User: The target is the DUF5318 domain-containing protein from Actinoplanes.

Target sequence: MRTQRQVVDYSLQKRAVLRDVRSGRIGTLEVCDASPYLRNAATYHGEPIDERCPICRRENLTLVHYVYGDELKQSAGQARKLAELPVMAMTLREFQVFVVEVCRACAWNHLVERFVLGRDGLAAEETLHSGAMVSSGGGGSRRTGDSAHNGEGRR

Starting minibinder: SKEEILKQIKKLLKFMKKFAKERVEDIKEEKKKNPDNKDAFDKFVESIKNSVDGFGYLFQLLRRAAKDISDEDLEKAEDEFQELEKKIKEAFN

Structure prediction before any mutation:
């Protein structure tokens, strides 16, 4: 059972930016501008993935998950570790997750995807018969050696 | 897609307005509940400041992804965000 809903994928926007960089229409400094805020988040909350930076190709990318929602109160808009999201999805009614990729070497950064998590999606599915739920791939639980993504429950 | 990104920017701005109002009330309640615990209060305010920084970064990422949205729409959104960010930080500092 997939708990992610309202998924938005930024891959088209990312490819357009990379096309502009490769053609020389924009410089690498314009896209390798990860702020100190993002770099700190990548260090303390980041999830390394097995995908090289598309700009420098020297290091693998790191994912950072920013969340916001009413129940997060003073911690809304802050980065969270990937492992925290399953517990939050079972605890909070609804919150948004923005996934950002960053290269810690050259400071490339870009949106990857956005989705919604929370109990309200699970409760709605339980009402509609969880056994009929179609499981489909969304946000990549396969991006790194993450075996603890607990979204595989069926409801 | 362009319209979806603009919708996400508008949702973020709307959320920040609600966030600011609610956190001002939370600051008042925290002062009443723990008047002698300055360390806990300072950490609470710092968390709110970190949230504002995170919202600012998310806004910048959405703005970059909204490359094909008209400059007028983006300019309006950027002006509104900067005004809101200023008001939030002034209220909490």
């Amino acid at each position: 059972m997939r708990t992610q809903r309202q998924v938005v994928d930024y891959s088209l926007q990312k490819r357009a930016v990379l096309r502009d960089v490769r053609s020389g229409r924009i410089g690498t400094l314009e896209v390798c501008d990860a702020s100190p805020y993002l770099r700190n988040a990548a260090t303390y909350h980041g999830e390394p993935i097995d995908e090289r930076c598309p700009i420098c190709r020297r290091e693998n990318l790191t994912l950072v998950h920013y969340v916001y929602g009413d129940e997060l109160k003073q911690s809304a808009g802050q980065a969270r570790k990937l492992a925290e999201l399953p517990v939050m999805a079972m605890t909070l009614r609804e919150f948004q997750v923005f996934v950002v990729e960053v290269c810690r070497a050259c400071a490339w950064n870009h949106l990857v995807e956005r989705f919604v998590l929370g109990r309200d999606g699970l409760a709605a599915e339980e009402t509609l018969h969880s056994g009929a739920m179609v499981s489909s791939g969304g946000g990549g639980s396969r991006r790194t050696g993450d075996s603890a993504h607990n979204g595989e429950g069926r409801r | 897609s362009k319209e979806e990104i603009l919708k996400q920017i508008k949702k973020l701005l709307k959320f920040m307005k609600k966030f600011a109002k609610e956190r001002v009330e939370d600051i008042k309640e925290e002062k009443k509940k723990n008047p002698d615990n300055k360390d806990a209060f300072d950490k609470f305010v710092e968390s709110i400041k970190n949230s504002v920084d995170g919202f600012g970064y998310l806004f910048q990422l959405l703005r970059r992804a909204a490359k094909d949205i008209s400059d007028e729409d983006l300019e309006k959104a950027e002006d509104e965000f900067q005004e809101l960010e200023k008001k939030i930080k002034e209220a909490f500092n």

Every structure and binding effect discussed here is computed, not measured.

In the first round, does the binder with Phe55→Tyr + Leu61→Glu hold the target more tightly or more loosely?

Reply: Far more loosely, by prediction, so the starting design remains the baseline. Both swaps sit in the binder's second helix. Phe55 rests against the target's Tyr68, Ala76 and Gly77, while Tyr55 keeps only Tyr68. Leu61 meets the target's Val100 and Leu111, while Glu61 keeps only Leu111. A hydroxyl and a charge may both be costly on these largely nonpolar patches, but their effects can't be separated.

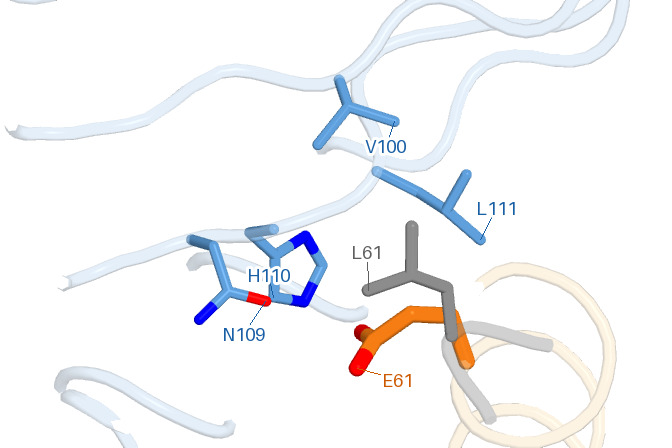
Leu61→Glu, with the old side chain in gray, the new one in orange, and the target's Val100, Asn109, His110 and Leu111 in blue. Here and below, any dashes link polar atoms that lie close in one sampled model; a bond that most other predictions lack is treated as absent in the text.

User: If we introduce Asn50→Leu + Asp53→Tyr, should we expect an improvement?

Reply: Yes, binding is expected to improve, and this becomes the baseline. On the second helix, Leu50 keeps asparagine's contact with the target's Gln78 and adds Tyr37. Tyr53 lies against the target's Tyr37, as aspartate does, and adds a hydrogen bond to Ser35. Covering that aromatic ring with more nonpolar surface plausibly helps, though neither swap earns the credit alone.

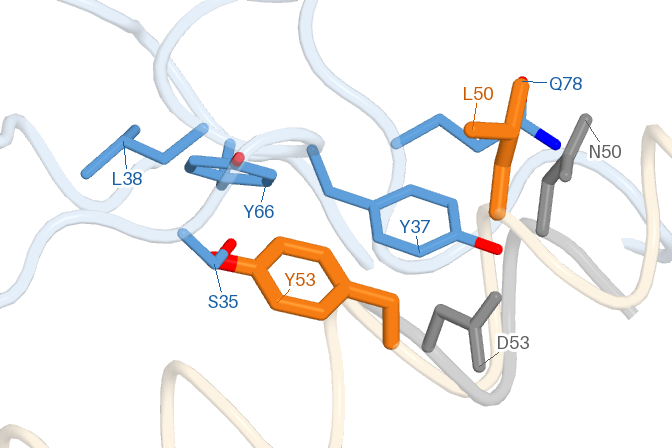
Asn50→Leu + Asp53→Tyr beside the target's Ser35, Tyr37 and Gln78.

User: After Leu61→Met, does the binder attach better?

Reply: No, it is predicted to attach about as before, so Leu61 stays. Methionine keeps the target's Leu111 and trades Val100 for His110. A flexible hydrophobic chain of similar size seems an even exchange.

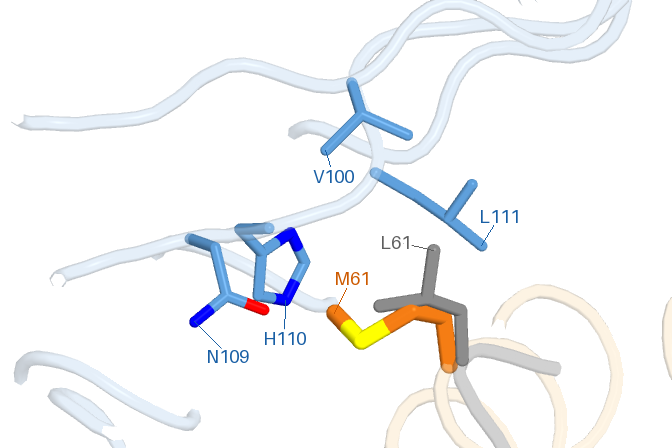
Leu61→Met near the target's Val100, His110 and Leu111.

User: Could Leu58→Tyr + Ala65→Pro weaken the interaction?

Reply: Yes, the prediction is much weaker binding, and the baseline holds. On the second helix, Leu58 touches the target's Tyr68 and Phe98, and Ala65 touches its Gln13. The variant can't be placed reliably, so its contacts are unknown. Tyrosine might crowd the target's rings, or proline might disrupt the helix.

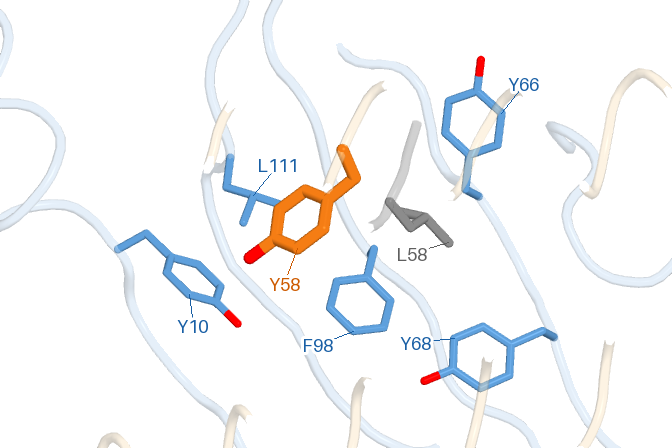
Leu58→Tyr, laid onto the earlier design's pose, with the target's Tyr66, Tyr68 and Phe98.

User: How does Arg64→Lys stack up against the baseline?

Reply: Roughly level in predicted binding, so Arg64 stays. Either residue forms a salt bridge from the second helix to the target's Asp33, suggesting that either positive group will serve.

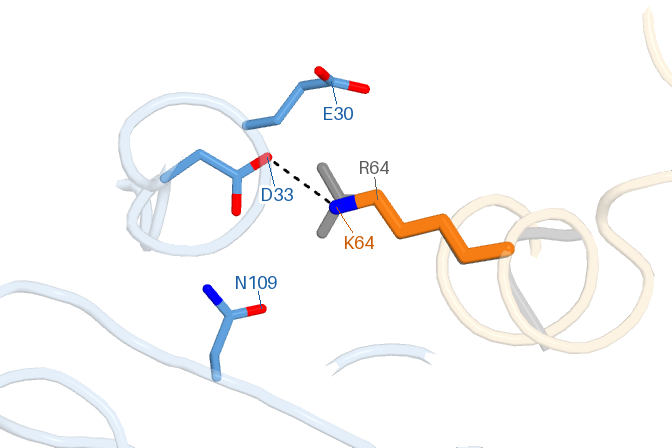
Arg64→Lys with the target's Glu30, Asp33 and Asn109.

User: Does Gln8→Tyr bind more tightly or more loosely?

Reply: More loosely, as modelled, so it is dropped. From the first helix, both side chains touch and hydrogen-bond to the target's Arg114. Elsewhere, the binder's Glu4 loses the target's Val8, and its Lys18 loses a salt bridge to the target's Asp70. The bulky ring may shift the helix, although that is only an inference.

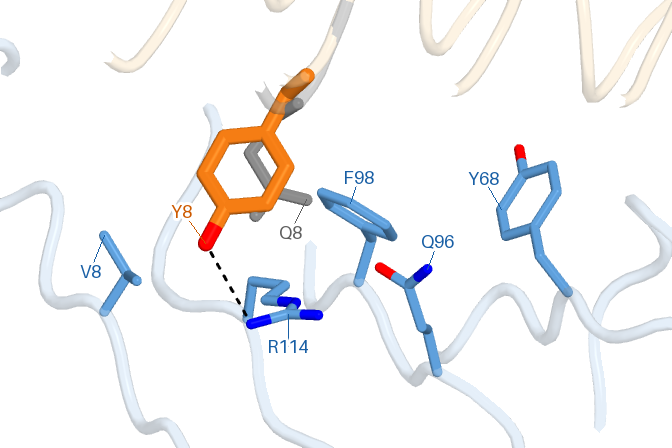
Gln8→Tyr near the target's Val8, Gln96 and Arg114.

User: Should we expect Tyr53→Phe to improve the binder?

Reply: No, expect no meaningful change, and Tyr53 stays. Phenylalanine gives up the hydrogen bond to the target's Ser35 but still lies against Ser35 and Tyr37, and also reaches Leu38. The hydroxyl therefore looks dispensable.

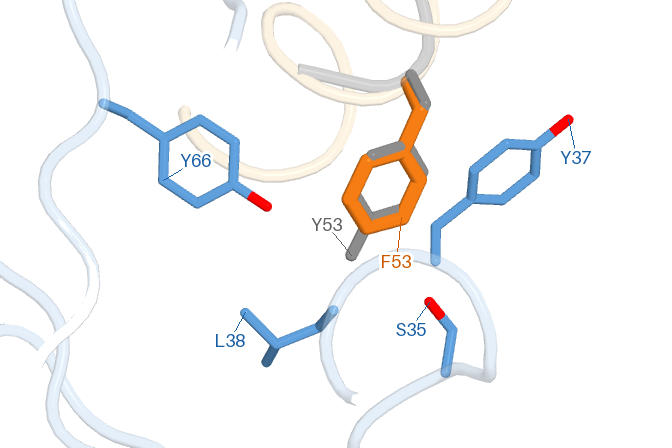
Tyr53→Phe beside the target's Ser35, Tyr37 and Leu38.

User: With Phe15→Arg + Tyr53→Gln, does the binder attach better?

Reply: No, the computed binding is about as before, and neither swap is kept. On the first helix, Phe15 touches the target's Tyr68, Gly69, Asp70 and Ala76. Arginine keeps the first two and forms a salt bridge with Asp70. Gln53 loses the target's Ser35 but retains Tyr37. The new charge pair may offset lost packing, or both swaps may be nearly neutral.

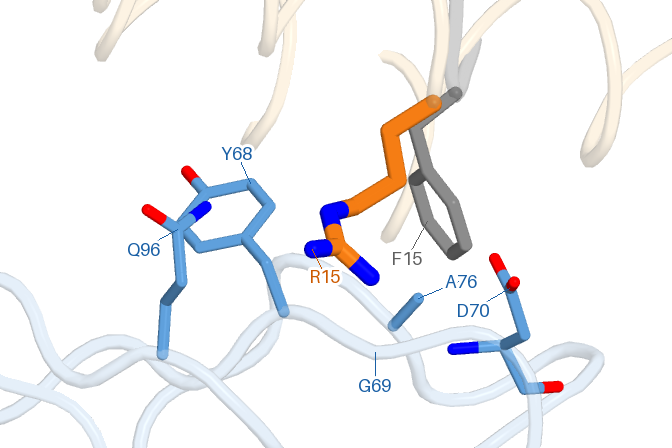
Phe15→Arg with the target's Tyr68, Gly69, Asp70 and Ala76.

User: Could Leu12→Ile + Gly54→Trp weaken binding?

Reply: Yes, a large loss is predicted, so the baseline stands. In the first helix, position 12 trades the target's Tyr68 for Phe98. In the second, Gly54 only grazes the target's Tyr66 and Gly77, whereas tryptophan presses on both, plus Tyr37, Leu38 and Gln78, and its backbone hydrogen-bonds to Tyr68. Meanwhile the binder's Leu50 loses the target's Tyr37. The extra contacts may reflect crowding, though isoleucine could share the blame.

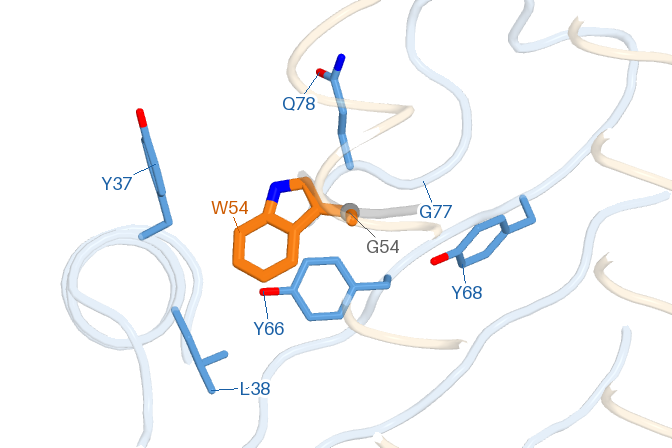
Gly54→Trp among the target's Tyr37, Leu38, Tyr66, Gly77 and Gln78.

User: How does Leu61→Phe compare with the baseline?

Reply: Behind it in predicted binding, so Leu61 stays. Phenylalanine keeps the target's Leu111 and trades Val100 for His110. Methionine makes that same trade harmlessly, so the rigid ring's bulk is a likelier cause. The binder's neighbouring Tyr57 also loses contact with the target's Tyr66.

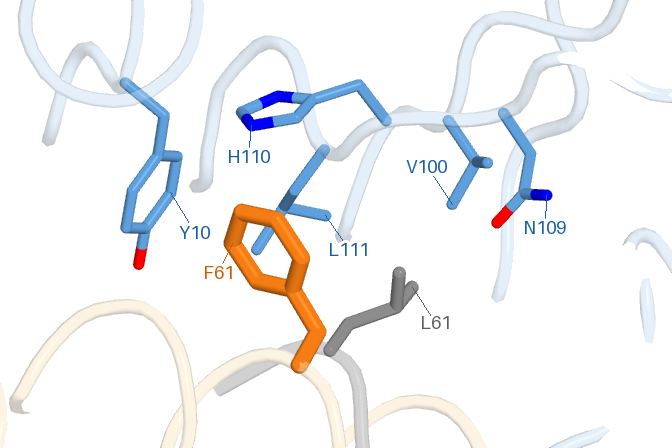
Leu61→Phe near the target's Val100, His110 and Leu111.

User: Is binding tighter or looser with Gln8→Glu + Phe19→Leu?

Reply: Much looser in the prediction, and both first-helix swaps are discarded. Glu8 replaces a hydrogen bond to the target's Arg114 with a salt bridge. However, Phe19 leans on the target's loop at Gln74 and Ala76, while Leu19 finds no lasting contact. The binder's Phe15 and Arg23 also lose contacts on that loop. Loosening this patch may outweigh the new charge pair, though neither swap is tested alone.

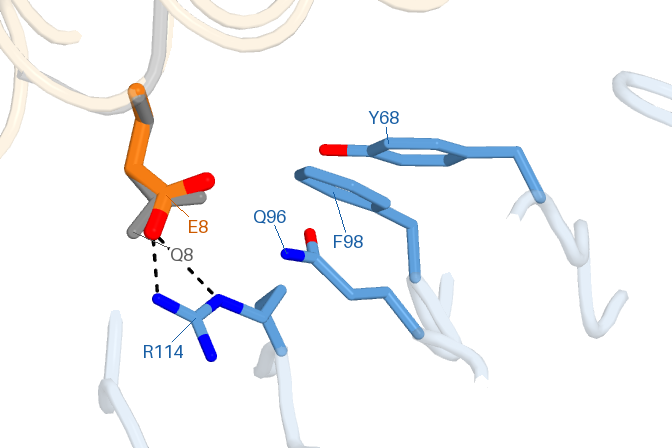
Gln8→Glu with the target's Gln96, Phe98 and Arg114.

User: If we introduce Leu58→Gly, should the binder improve?

Reply: Yes, stronger binding is expected, and this becomes the baseline. Leucine sits against the target's Tyr68 and Phe98, which glycine hardly reaches. Elsewhere, the binder's Gln8 gains a hydrogen bond to the target's Tyr10, Lys11 a salt bridge to its Glu94, and Phe19 a contact with its Lys73. Some contacts go, including the salt bridge from the binder's Lys18 to the target's Asp70. Removing the side chain may let both helices settle more favorably.

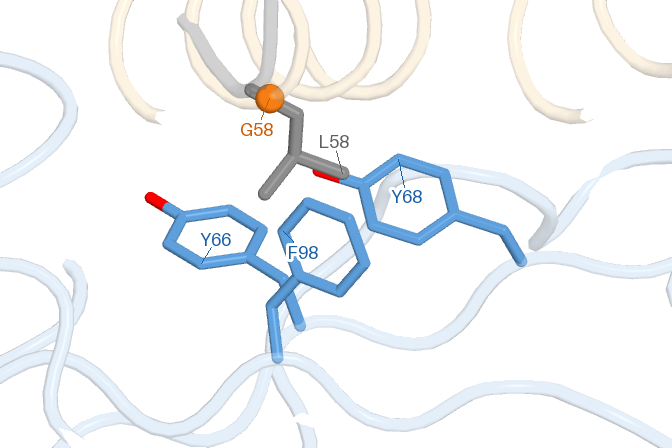
Leu58→Gly facing the target's Tyr66, Tyr68 and Phe98.

User: Does the binder attach better after Phe55→Leu?

Reply: No, it is predicted to attach less well, so Phe55 stays. Leucine retains the target's Tyr68 but loses Ala76 and Gly77, and the new polar links from the binder's Gln8 and Lys11 disappear. Phenylalanine's ring seems to span the target's strand and loop in a way leucine can't.

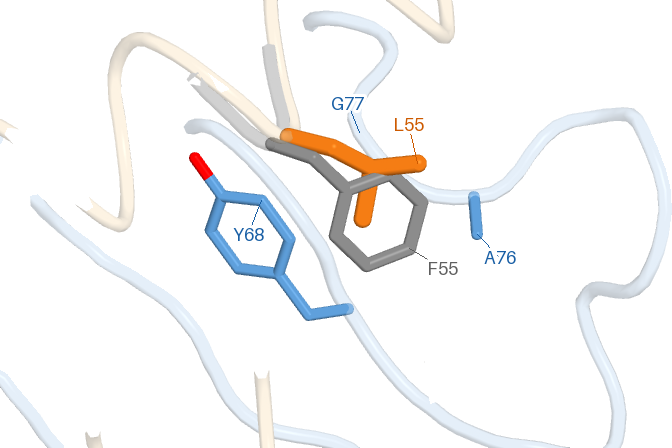
Phe55→Leu beside the target's Tyr68, Ala76 and Gly77.

User: Could Ser47→Leu + Tyr53→Val weaken the interaction?

Reply: Yes, modelled binding weakens, and the baseline is unchanged. Ser47, in the second helix, hydrogen-bonds to the target's Gln78 through both side chain and backbone, while leucine merely brushes Gln74 and Gln78. Val53 keeps the target's Tyr37 but loses Ser35 and Leu38. Lost hydrogen bonds, reduced packing and valine's poorer fit in helices could each contribute.

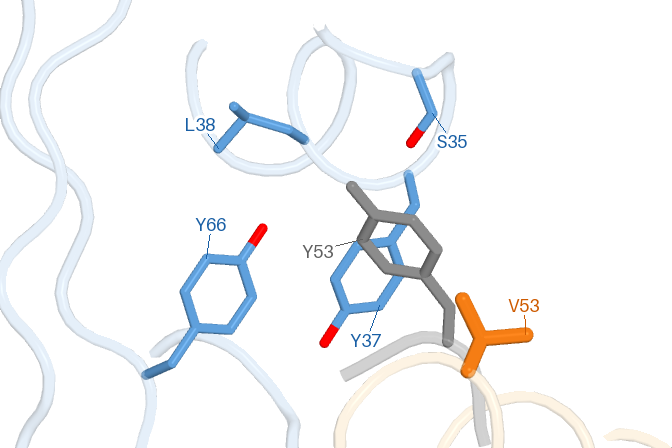
Tyr53→Val near the target's Ser35, Tyr37 and Leu38.

User: How does Leu50→Asp + Phe55→Leu stack up?

Reply: Far behind the baseline in predicted binding, so neither is kept. Leu55 again holds only the target's Tyr68, and Asp50 scarcely meets its Tyr37 and Gln78, which Leu50 covers. The decline is larger than with Phe55→Leu alone, suggesting that a short, charged side chain at position 50 adds its own penalty.

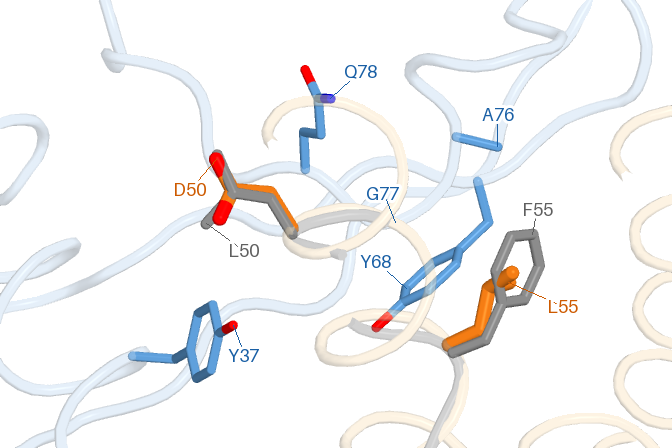
Leu50→Asp + Phe55→Leu with the target's Tyr37, Tyr68, Ala76, Gly77 and Gln78.

User: Does Glu4→Asn bind more tightly or more loosely?

Reply: Neither, as it is predicted to bind about as well, and Glu4 stays. Both residues only skim the target's Val8 from the start of the first helix. The binder's Gln8 gains a hydrogen bond to the target's Arg114, with no evident benefit.

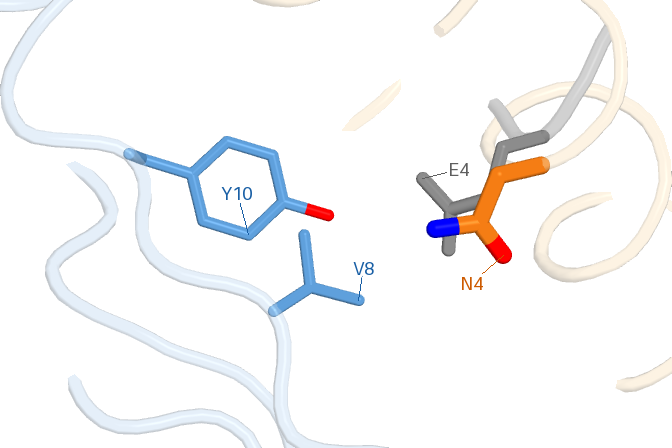
Glu4→Asn near the target's Val8 and Tyr10.

User: Which design comes out best?

Reply: The one carrying Asn50→Leu + Asp53→Tyr + Leu58→Gly. It is predicted to bind far better than the start, with a confidently modelled interface.

Final sequence: SKEEILKQIKKLLKFMKKFAKERVEDIKEEKKKNPDNKDAFDKFVESIKLSVYGFGYGFQLLRRAAKDISDEDLEKAEDEFQELEKKIKEAFN

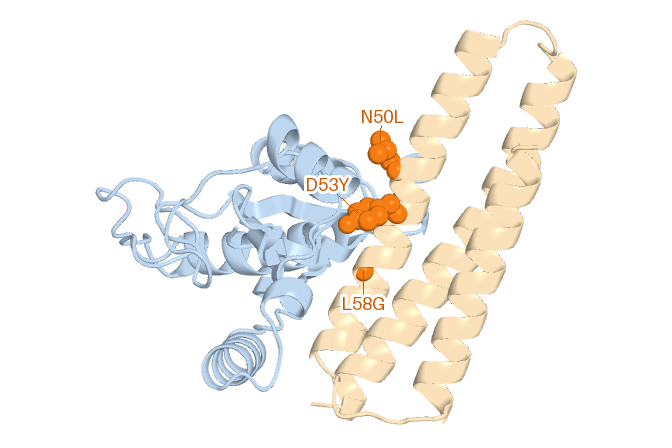
The final complex, with the target in pale blue, the binder in pale orange, and side chains that differ from the start as orange spheres.

User: What does this target want from a binder?

Reply: The predictions favor a closely fitted, largely hydrophobic face on the second helix. The binder's Phe55 spans the target's Tyr68, Ala76 and Gly77, and its Leu50 and Tyr53 cover the target's Tyr37, with phenylalanine equally suitable at 53. Position 61 suits leucine or methionine against the target's Leu111. Glycine beats leucine at 58, and 54 is probably best left small too. The binder's Tyr57, never varied, lies on the target's Leu38, Tyr66 and Val100.

From the first helix, Phe15 and Phe19 cover the target's stretch from Tyr68 to Ala76, though arginine appears tolerable at 15. Polar links complete the modelled interface: the binder's Ser47 and Ser51 to the target's Gln78, Gln8 to its Tyr10, Lys11 to its Glu94, and a positive residue at 64 to its Asp33.

On the binder, the predictions disfavor leucine at 55, phenylalanine at 61, tyrosine at 8 and, apparently, aspartate at 50. Paired swaps also cast doubt on bulk at 54 or 58, tyrosine at 55, glutamate at 61, proline at 65, and leucine at 19 or 47. Fit appears to matter more here than simply adding contacts.